Reading an interface on a LysR substrate-binding domain

Our target is a LysR substrate-binding domain-containing protein from Gammaproteobacteria; such domains typically sense small molecules for bacterial gene regulators. Our binder is a small designed protein of three strands and two helices. Every structure and every effect discussed here comes from a structure prediction model, and nobody has measured binding.

Target sequence: MEQGFDAGIRLGEDLHNDMRAVRITPDLRFAIVATPEYFQRYGRPEHPEDLLNHRCIGWRKIASGELHKWHFKKGDQMLSVMVNSPLVLDDARLMLQAALAHAGIAFVIEQEVGEHLATGRLEQVLAEWCAPFPGFYLYYPNRRNHSVALSTVINVLRYPSQTGHYEE
Starting binder sequence: MERRRIDPDDDPRVRLVRIEPLDDDSIELRFRVVTSRPRGRVEVTVRIPARYFPESTIEFLLRRLGGFDPDDGVFERLFRRFRR

Backbone model:
Amino acid sequence: MEQGFDAGIRLGEDLHNDMRAVRITPDLRFAIVATPEYFQRYGRPEHPEDLLNHRCIGWRKIASGELHKWHFKKGDQMLSVMVNSPLVLDDARLMLQAALAHAGIAFVIEQEVGEHLATGRLEQVLAEWCAPFPGFYLYYPNRRNHSVALSTVINVLRYPSQTGHYEE
Amino acid sequence: MERRRIDPDDDPRVRLVRIEPLDDDSIELRFRVVTSRPRGRVEVTVRIPARYFPESTIEFLLRRLGGFDPDDGVFERLFRRFRR
């Protein structure tokens, strides 16, 4: 058994020549959210380009240091917006807390805000522009001789499951 | 007799046996794997950078795998750092 970690999990597929990736979740969706108080003060965007007139909470990618562009898709219409980001964070959970504090509009994973949406602490906008995406991936070394144990974990975690509980 | 019945005593080939937050804002997942050729039990470790992982996604993964008790306060320990 190799020393250290055998694999890692990351959002999205980001391949290097030395690594392989398999999908481990169903499709996820982003949600564009802010508090009712924010929207009362600044209005509600009805199109992604309206975000240029809003206070958006920007996300800085940890690895590259680059701001995350907000990508939108509605049917076969696609566009990307480099939003106006008076606050820039590198942690998705901190972005959510800033939005709850009325700091602006956040770009978060929908599953993370379900309770806040249900209680009305957050309101969602532009939902028709937030297409599903493949979610999280398991990354592991691209090696000829994977251990049997690692291969077994990969097969169980991959989505859709290769070792599901149905029998035919 | 139905072949589709799941025996409660059947162990999965892979079981998540430990979830531990690390000092660098990551989470270690430790899996116990039962192998047949050769037969044995081996551990596999997976690292998650926690700030990329929504709590709902971790919960989804853990529910698929089974074998942990949510009443052990595991989720509370994992996410304390990001709520306070």

How does the starting design sit? Its third strand runs beside a target strand, where Thr45 and Arg47 share backbone hydrogen bonds with target residues Asp6, Ala7 and Ile9. Binder residues Val14, Phe31, Val33 and Val44 cover a target helix around Ala149, Val153 and Leu157. In the loop after strand 3, Arg51 forms a salt bridge with target Asp90, while Tyr52 rests on Trp59 and Ile62. Helix 1 brings Phe60, Leu61 and Arg64 to the target's Ile24 region. This is our first template, and each mutant is compared with the template of the moment.

1. Val33, on strand 2, touches target Ala149 and Thr152; Phe60, on helix 1, covers Thr25 and Pro26. Claim: the V33Y, F60I mutant is a better binder than the template. Agree or disagree? Disagree; it is predicted to bind worse, so the template stays. Tyr33 finds no lasting partner, Ile60 meets Pro26 and Gln111, and the whole pose shifts. Tyrosine may simply be too large for valine's place, though the two substitutions cannot be separated.

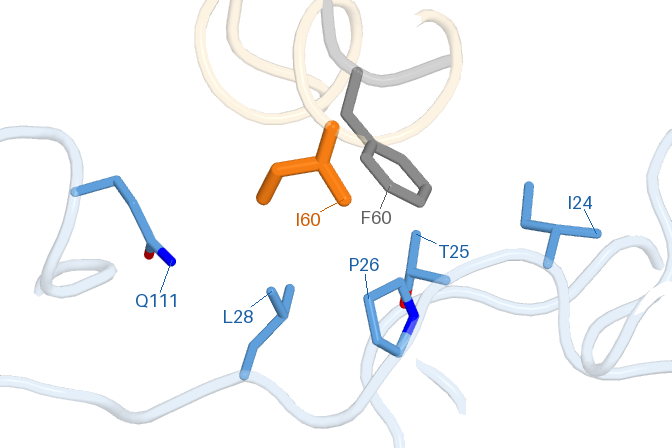
F60I near target residues Thr25, Pro26 and Gln111, with the old side chain gray, the new one orange and the target's residues blue. Dashes in these pictures mark polar contacts in a single prediction; the description keeps to bonds found in a majority of the models.

2. Arg13, on strand 1, only grazes target Thr152. Arg51 has its salt bridge with Asp90 and also touches Ile62 and Asp91. What consequence do R13Q and R51N together have for binding? It becomes stronger, by prediction, and this mutant becomes the template. Gln13 makes no steady contact. Asn51 gives up the salt bridge, but its side chain hydrogen-bonds to the backbone of Asp90 and sits against Trp59 and Ile62. A compact polar group may suit this spot better than a long charged one, although R13Q shares the credit.

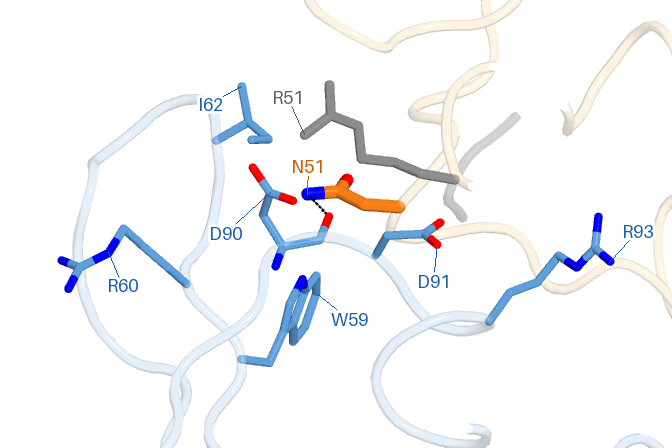
R51N beside target residues Trp59, Ile62 and Asp90.

3. Arg64, on helix 1, hydrogen-bonds through its side chain to the backbone of target Ile24, Val156, Leu157 and Arg158. Leu65 touches Val156, and Arg84, near the chain's end, touches nothing steadily. Is binding enhanced by the R64H, L65F, R84N mutant? No, it is predicted to be diminished, and the template is kept. His64 loses all of Arg64's contacts, Phe65 still meets Val156, and Asn84 remains idle. Histidine is shorter than arginine and probably cannot reach the same partners, but three substitutions share the result.

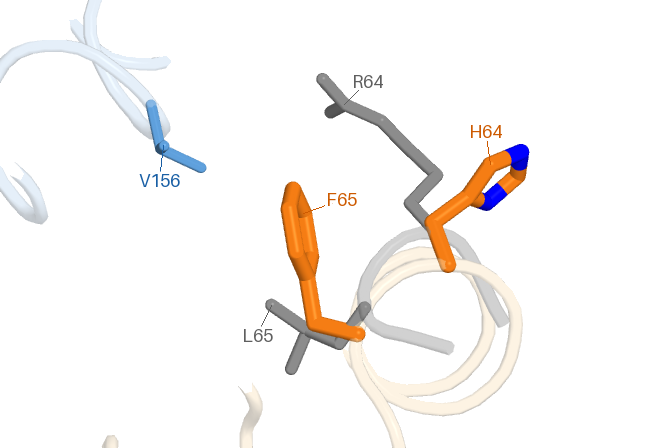
R64H and L65F near target Val156, with the old binder laid onto the new pose.

4. On strand 2, Phe31 lies against target Val153 and Leu157. On strand 3, Val42 meets Ala149, and on helix 1, Phe60 covers Thr25, Pro26 and Tyr159. Do F31L, V42S and F60R leave binding unchanged? No, predicted binding goes up, and the trio is carried into the template. Yet Leu31 keeps only Val153, while Ser42 and Arg60 have just glancing contact with Ala149 and Gln111. Elsewhere, Thr35 reaches Val148 and Thr57 hydrogen-bonds to Gln111. The contacts don't clearly explain the gain, and no single substitution can claim it.

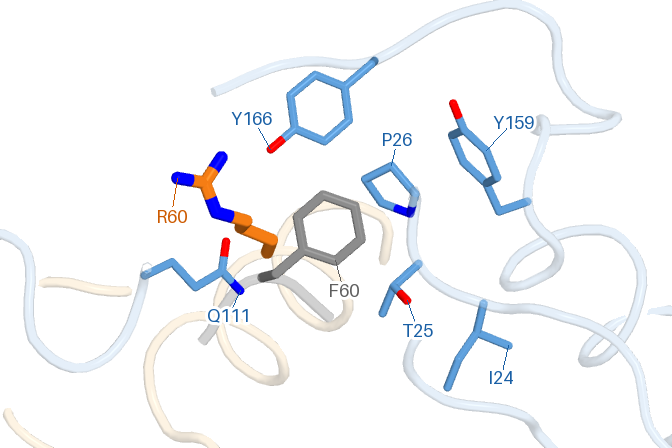
F60R near target residues Thr25, Pro26, Gln111 and Tyr159.

5. Glu28, on strand 2, merely brushes target Gly4. Does E28I help or hurt? Neither; the model expects about equal binding, and the template stands. Ile28 now settles on Phe5, as does its neighbor Leu22, while Tyr52 lets go of Leu11. A greasy contact at this edge seems to add little overall.

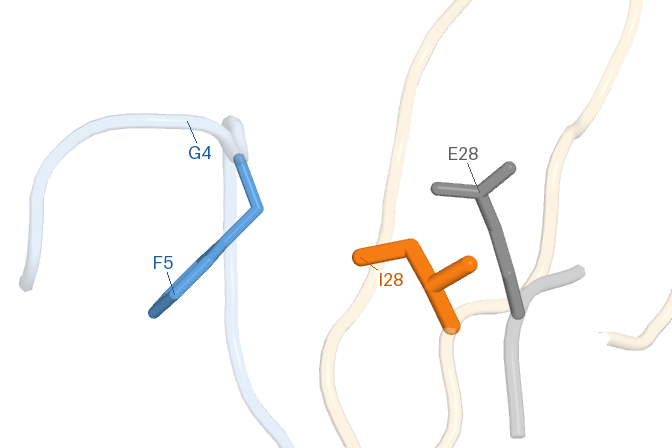
E28I beside target residues Gly4 and Phe5.

6. Leu61, on helix 1, presses on target Ile24. Claim: the L61M mutant is a better binder than the template. Agree or disagree? Disagree; it is predicted to be about equal, and the template does not change. Met61 leaves Ile24 for Ile9 and Leu157. One nonpolar side chain replaces another, which may be why the balance holds.

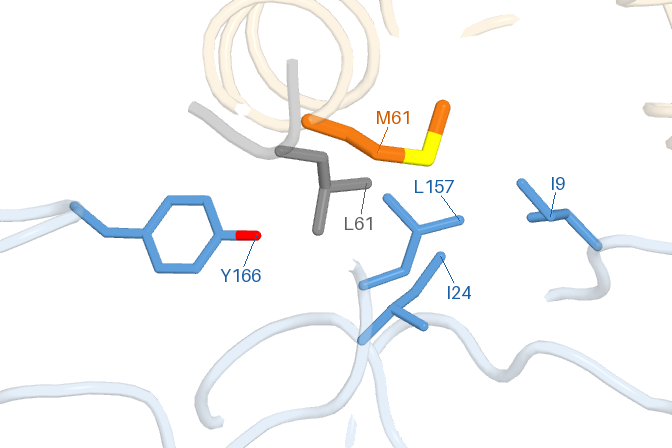
L61M among target residues Ile9, Ile24 and Leu157.

7. Val14, on strand 1, nestles against target Thr152, Val153 and Val156. What consequence does V14Q have for binding? It is predicted to become weaker, so the template remains. Gln14 still meets Thr152 and Val156 but loses Val153. New contacts form elsewhere, including Leu22 and Glu28 with Phe5, without making up the difference. The likely trouble is a polar amide placed among nonpolar side chains.

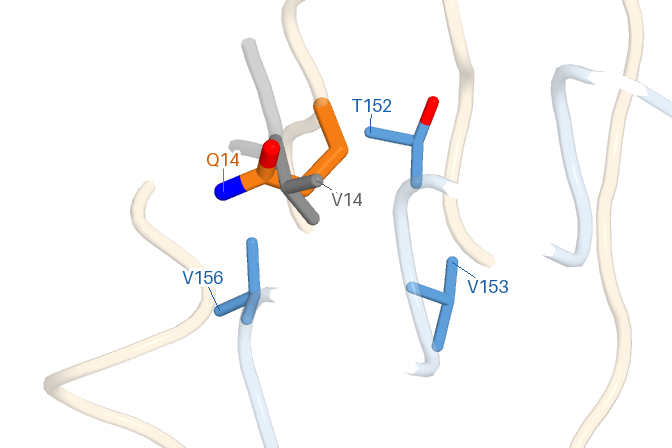
V14Q against target residues Thr152, Val153 and Val156.

8. Thr57, on helix 1, hydrogen-bonds with target Gln111 and Glu112 and touches Phe136. Arg64 holds the backbone of Val156, Leu157 and Arg158, and also hydrogen-bonds to Ser161. Is binding enhanced by the T57I, R64K mutant? No, it is essentially unaltered by prediction, and the template stays. Ile57 trades its hydrogen bonds for contact with Leu28 and Phe136. Lys64 keeps one to the backbone of Leu157 and rests on Val156. Lysine's retained positive charge and reach may soften the loss.

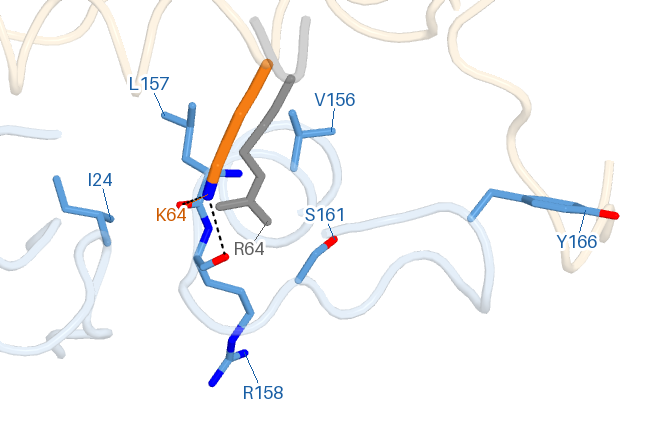
R64K near target residues Val156, Leu157, Arg158 and Ser161.

9. Val14 we know already. Thr45, on strand 3, pairs its backbone with target Asp6 and Ala7, hydrogen-bonds to Asp6 through its side chain too, and touches Phe5. Do V14I and T45N leave binding unchanged? No, predicted binding goes down, and the template is retained. Ile14 meets the same residues as Val14. Asn45 keeps the backbone pairing and Phe5 but loses the side-chain hydrogen bonds to Asp6. That loss is a plausible cause, though V14I is not cleared.

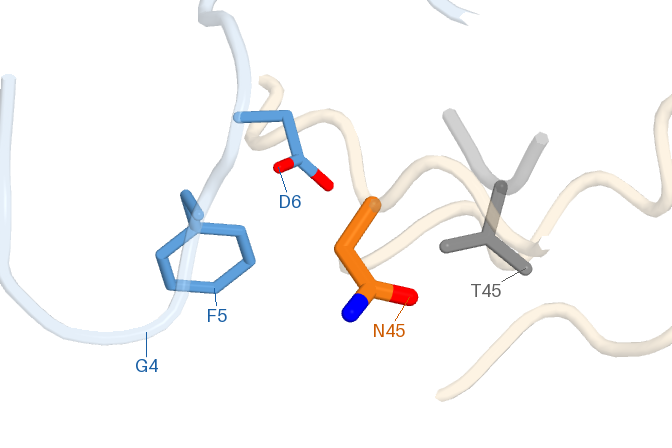
T45N beside target residues Gly4, Phe5 and Asp6.

10. Glu55, at the start of helix 1, hydrogen-bonds through its backbone to target Glu112; Phe79, on helix 2, lies on Arg93. Does the E55L, F79Y pair help or hurt? It hurts, according to the prediction, and the template holds. Leu55 moves onto Arg93, Tyr79 turns to Asp91, and the pose shifts. Losing the backbone hydrogen bond to Glu112 may matter, but the pair leaves the cause open.

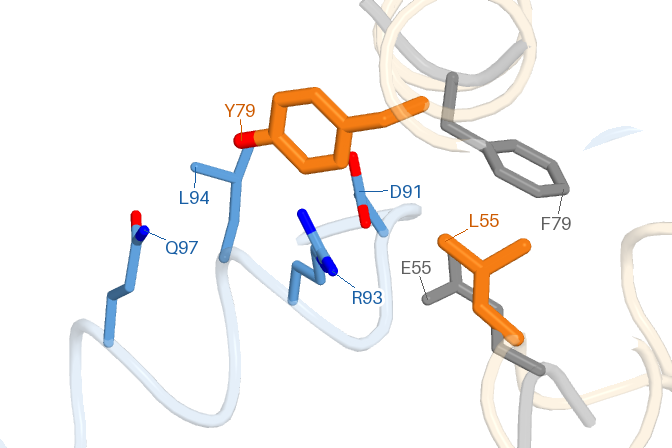
E55L and F79Y near target residues Asp91 and Arg93, with the old binder laid onto the new pose.

11. Val44, in the middle of strand 3, touches target Asp6, Ala149, Leu150 and Val153. Claim: the V44Y mutant is a better binder than the template. Agree or disagree? Disagree; it is predicted to bind worse, and the template survives. Tyr44 has only slight contact with Ala149 and Leu150. The space that holds valine is probably too tight for a large ring.

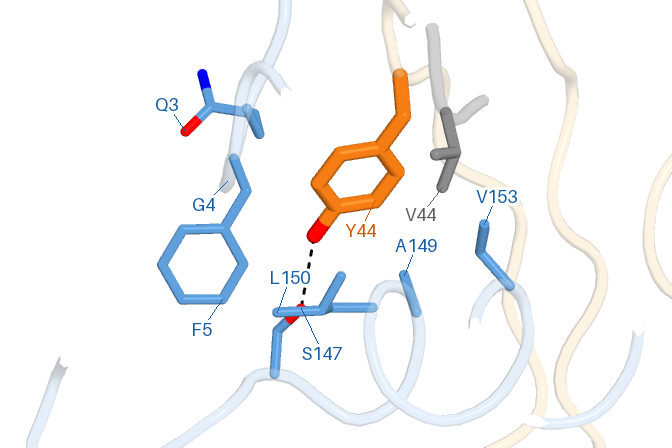
V44Y near target residues Ala149, Leu150 and Val153.

12. Tyr52, in the loop before helix 1, covers target Leu11, Trp59 and Phe136, while Thr57 has its hydrogen bonds to Gln111 and Glu112. What consequence do Y52M and T57Y have for binding? None that the model sees; predicted binding is about the same, and the template stays. Met52 meets Trp59 and Ala92. Tyr57 spreads over Thr25, Pro26 and Leu28 and still hydrogen-bonds to Gln111. Perhaps Tyr57's new contacts offset what Met52 gives up.

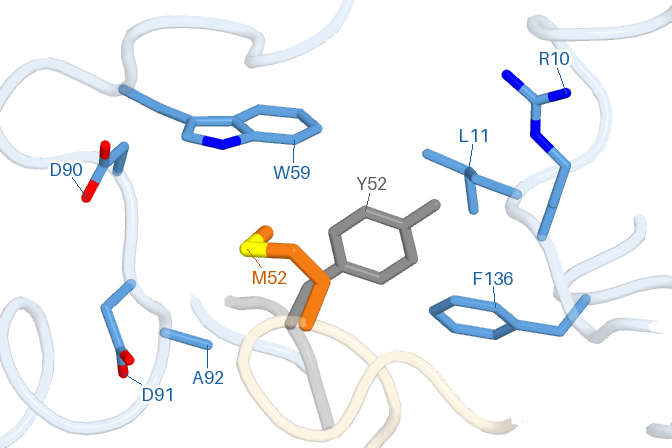
Y52M among target residues Leu11, Trp59, Ala92 and Phe136.

13. Val46, on strand 3, touches target Ala7, Gly8 and Ile9. Asn51 hydrogen-bonds to the backbone of Asp90 and pairs its own backbone with Ala92. Arg64 has its backbone partners around Leu157. Is binding enhanced by the V46A, N51Y, R64F mutant? No, it is greatly diminished by prediction, and the template is unchanged. Ala46 loses Gly8, Tyr51 keeps only Ile62, Phe64 touches nothing steadily, and the pose shifts. Phenylalanine's side chain cannot hydrogen-bond as arginine's does, which may be part of the cost; the three share the blame.

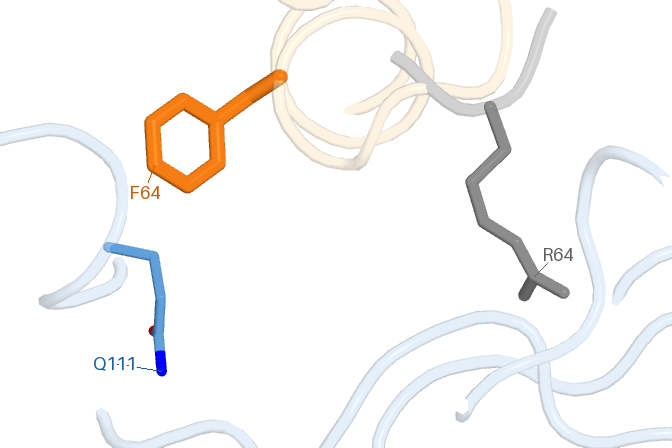
R64F near target Gln111, with the old binder laid onto the new pose.

14. Back to Leu61 and its contact with target Ile24. Does L61I leave binding unchanged? No, predicted binding goes up, and Ile61 enters the template. It touches Thr25 as well as Ile24. Nearby, Arg64 gains a hydrogen bond to the backbone of Ile24 while losing Arg158, and Leu65 meets Leu157. The two side chains are equally greasy and equal in size, so the branched shape of isoleucine probably fits better here.

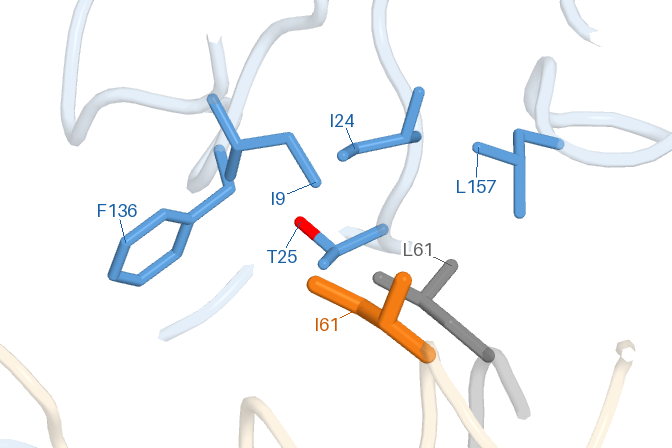
L61I beside target residues Ile24, Thr25 and Leu157.

15. Tyr52 now sits among target Leu11, Trp59, Ala92, Ile109 and Phe136. Does Y52D help or hurt? It hurts badly, the model predicts, and the template is kept. Asp52 has only faint contact with Arg10, Leu11 and Phe136, and the pose shifts. A small charged group is likely a poor substitute for an aromatic ring in such nonpolar company.

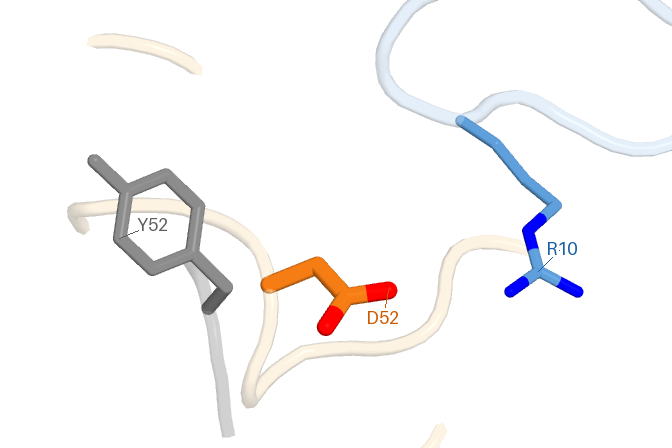
Y52D near target Arg10, with the old binder laid onto the new pose.

16. Asp9, in the loop near the start of the chain, touches nothing steadily. Tyr52 has the same neighbors as before, and Glu55 lies on target Arg93 while its backbone hydrogen-bonds to Glu112. Claim: the D9R, Y52Q, E55L mutant is a better binder than the template. Agree or disagree? Disagree; it is predicted to bind far worse, and the template stays. Gln52 keeps only Trp59, while Arg9 and Leu55 find no steady contact. Losing the aromatic ring probably costs much, but Leu55 also forfeits Glu55's contacts.

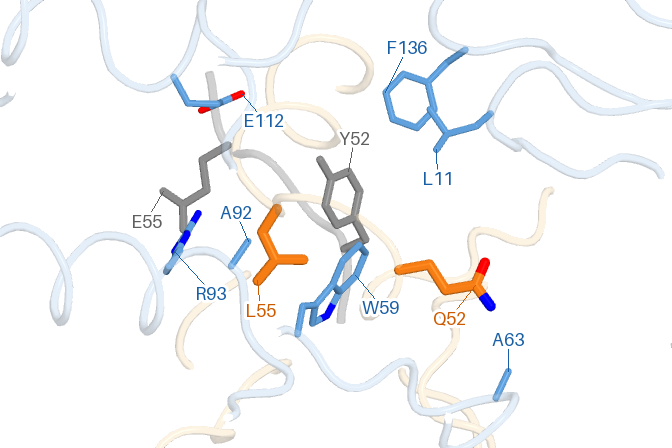
Y52Q and E55L near target residues Trp59, Arg93, Glu112 and Phe136.

17. Thr45 again, with its hydrogen bonds to target Asp6 and Ala7. What consequence does T45S have for binding? Essentially none, by prediction, so the template remains. Ser45 keeps every contact and adds a side-chain hydrogen bond to the backbone of Gly4. Serine retains threonine's hydroxyl group, which likely explains the even result.

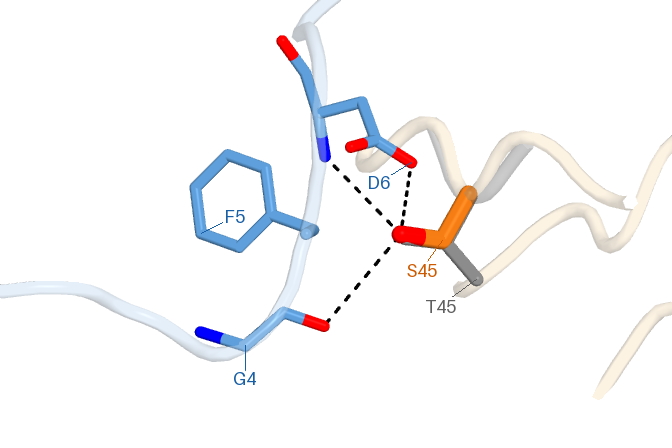
T45S beside target residues Gly4, Phe5 and Asp6.

18. Tyr52 once more, now with Phe68, a loop residue that has no steady target contact. Is binding enhanced by the Y52Q, F68V mutant? No, it is predicted to be far weaker, and the template stands. Gln52 barely meets Trp59, and Val68 is as detached as Phe68. The lost aromatic contacts are the likelier cause, though F68V could disturb the binder itself.

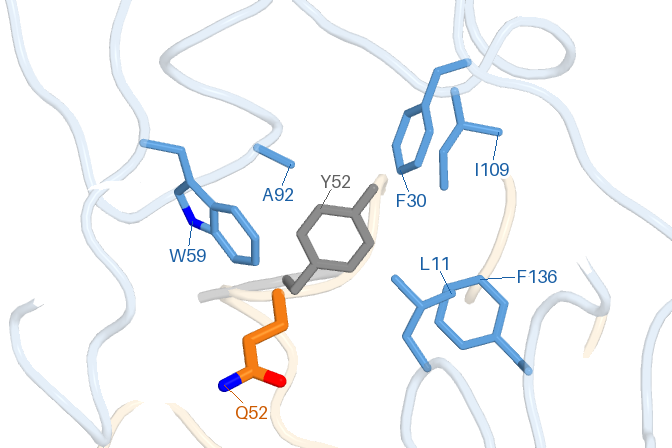
Y52Q among target residues Leu11, Trp59, Ala92, Ile109 and Phe136.

The best design is therefore the template that took in L61I. It carries R13Q, F31L, V42S, R51N, F60R and L61I, and it is predicted to bind far better than the starting design.

Final binder sequence: MERRRIDPDDDPQVRLVRIEPLDDDSIELRLRVVTSRPRGRSEVTVRIPANYFPESTIERILRRLGGFDPDDGVFERLFRRFRR

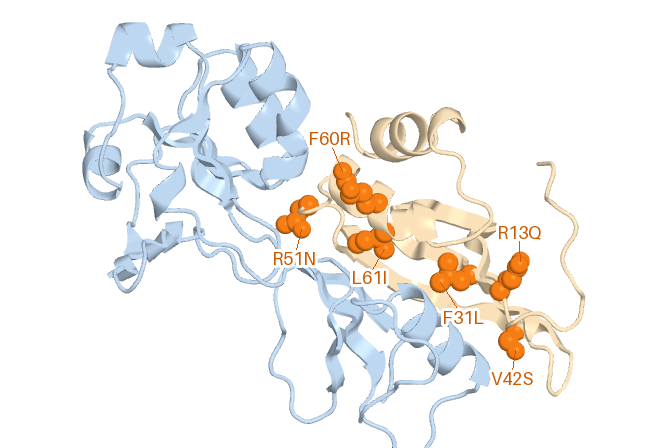
The whole final complex, with the target pale blue, the binder pale orange and the side chains that differ from the start shown as orange spheres.

So what does this target want from a binder, as far as the predictions go? They favor an aromatic Tyr52 over the pocket formed by Leu11, Trp59, Ala92, Ile109 and Phe136. Aspartate there is predicted to be very costly, and glutamine fares badly in both of its combinations; methionine holds level only alongside T57Y. Against the target helix, they favor compact nonpolar side chains: valine at 14 rather than glutamine, and valine at 44 rather than tyrosine. Tyr33 also belongs to a weaker predicted pair.

Next to Asp6, position 45 wants a small hydroxyl side chain, threonine or serine; asparagine appears only in a weaker pair. At 61, isoleucine is favored over leucine, with methionine about level with leucine. At 64, a long, positively charged side chain seems best: lysine holds level beside T57I, while histidine and phenylalanine appear only in weaker groups. Asn51 suits the Asp90 loop, though its gain is shared with R13Q. The gain from F31L, V42S and F60R belongs to the trio, so none of them is yet a rule. Position 28 looks indifferent to isoleucine. The predictions advise against polar or charged groups in the nonpolar pockets, bulky rings where valine fits, and the loss of hydrogen bonds along the target's edge strand.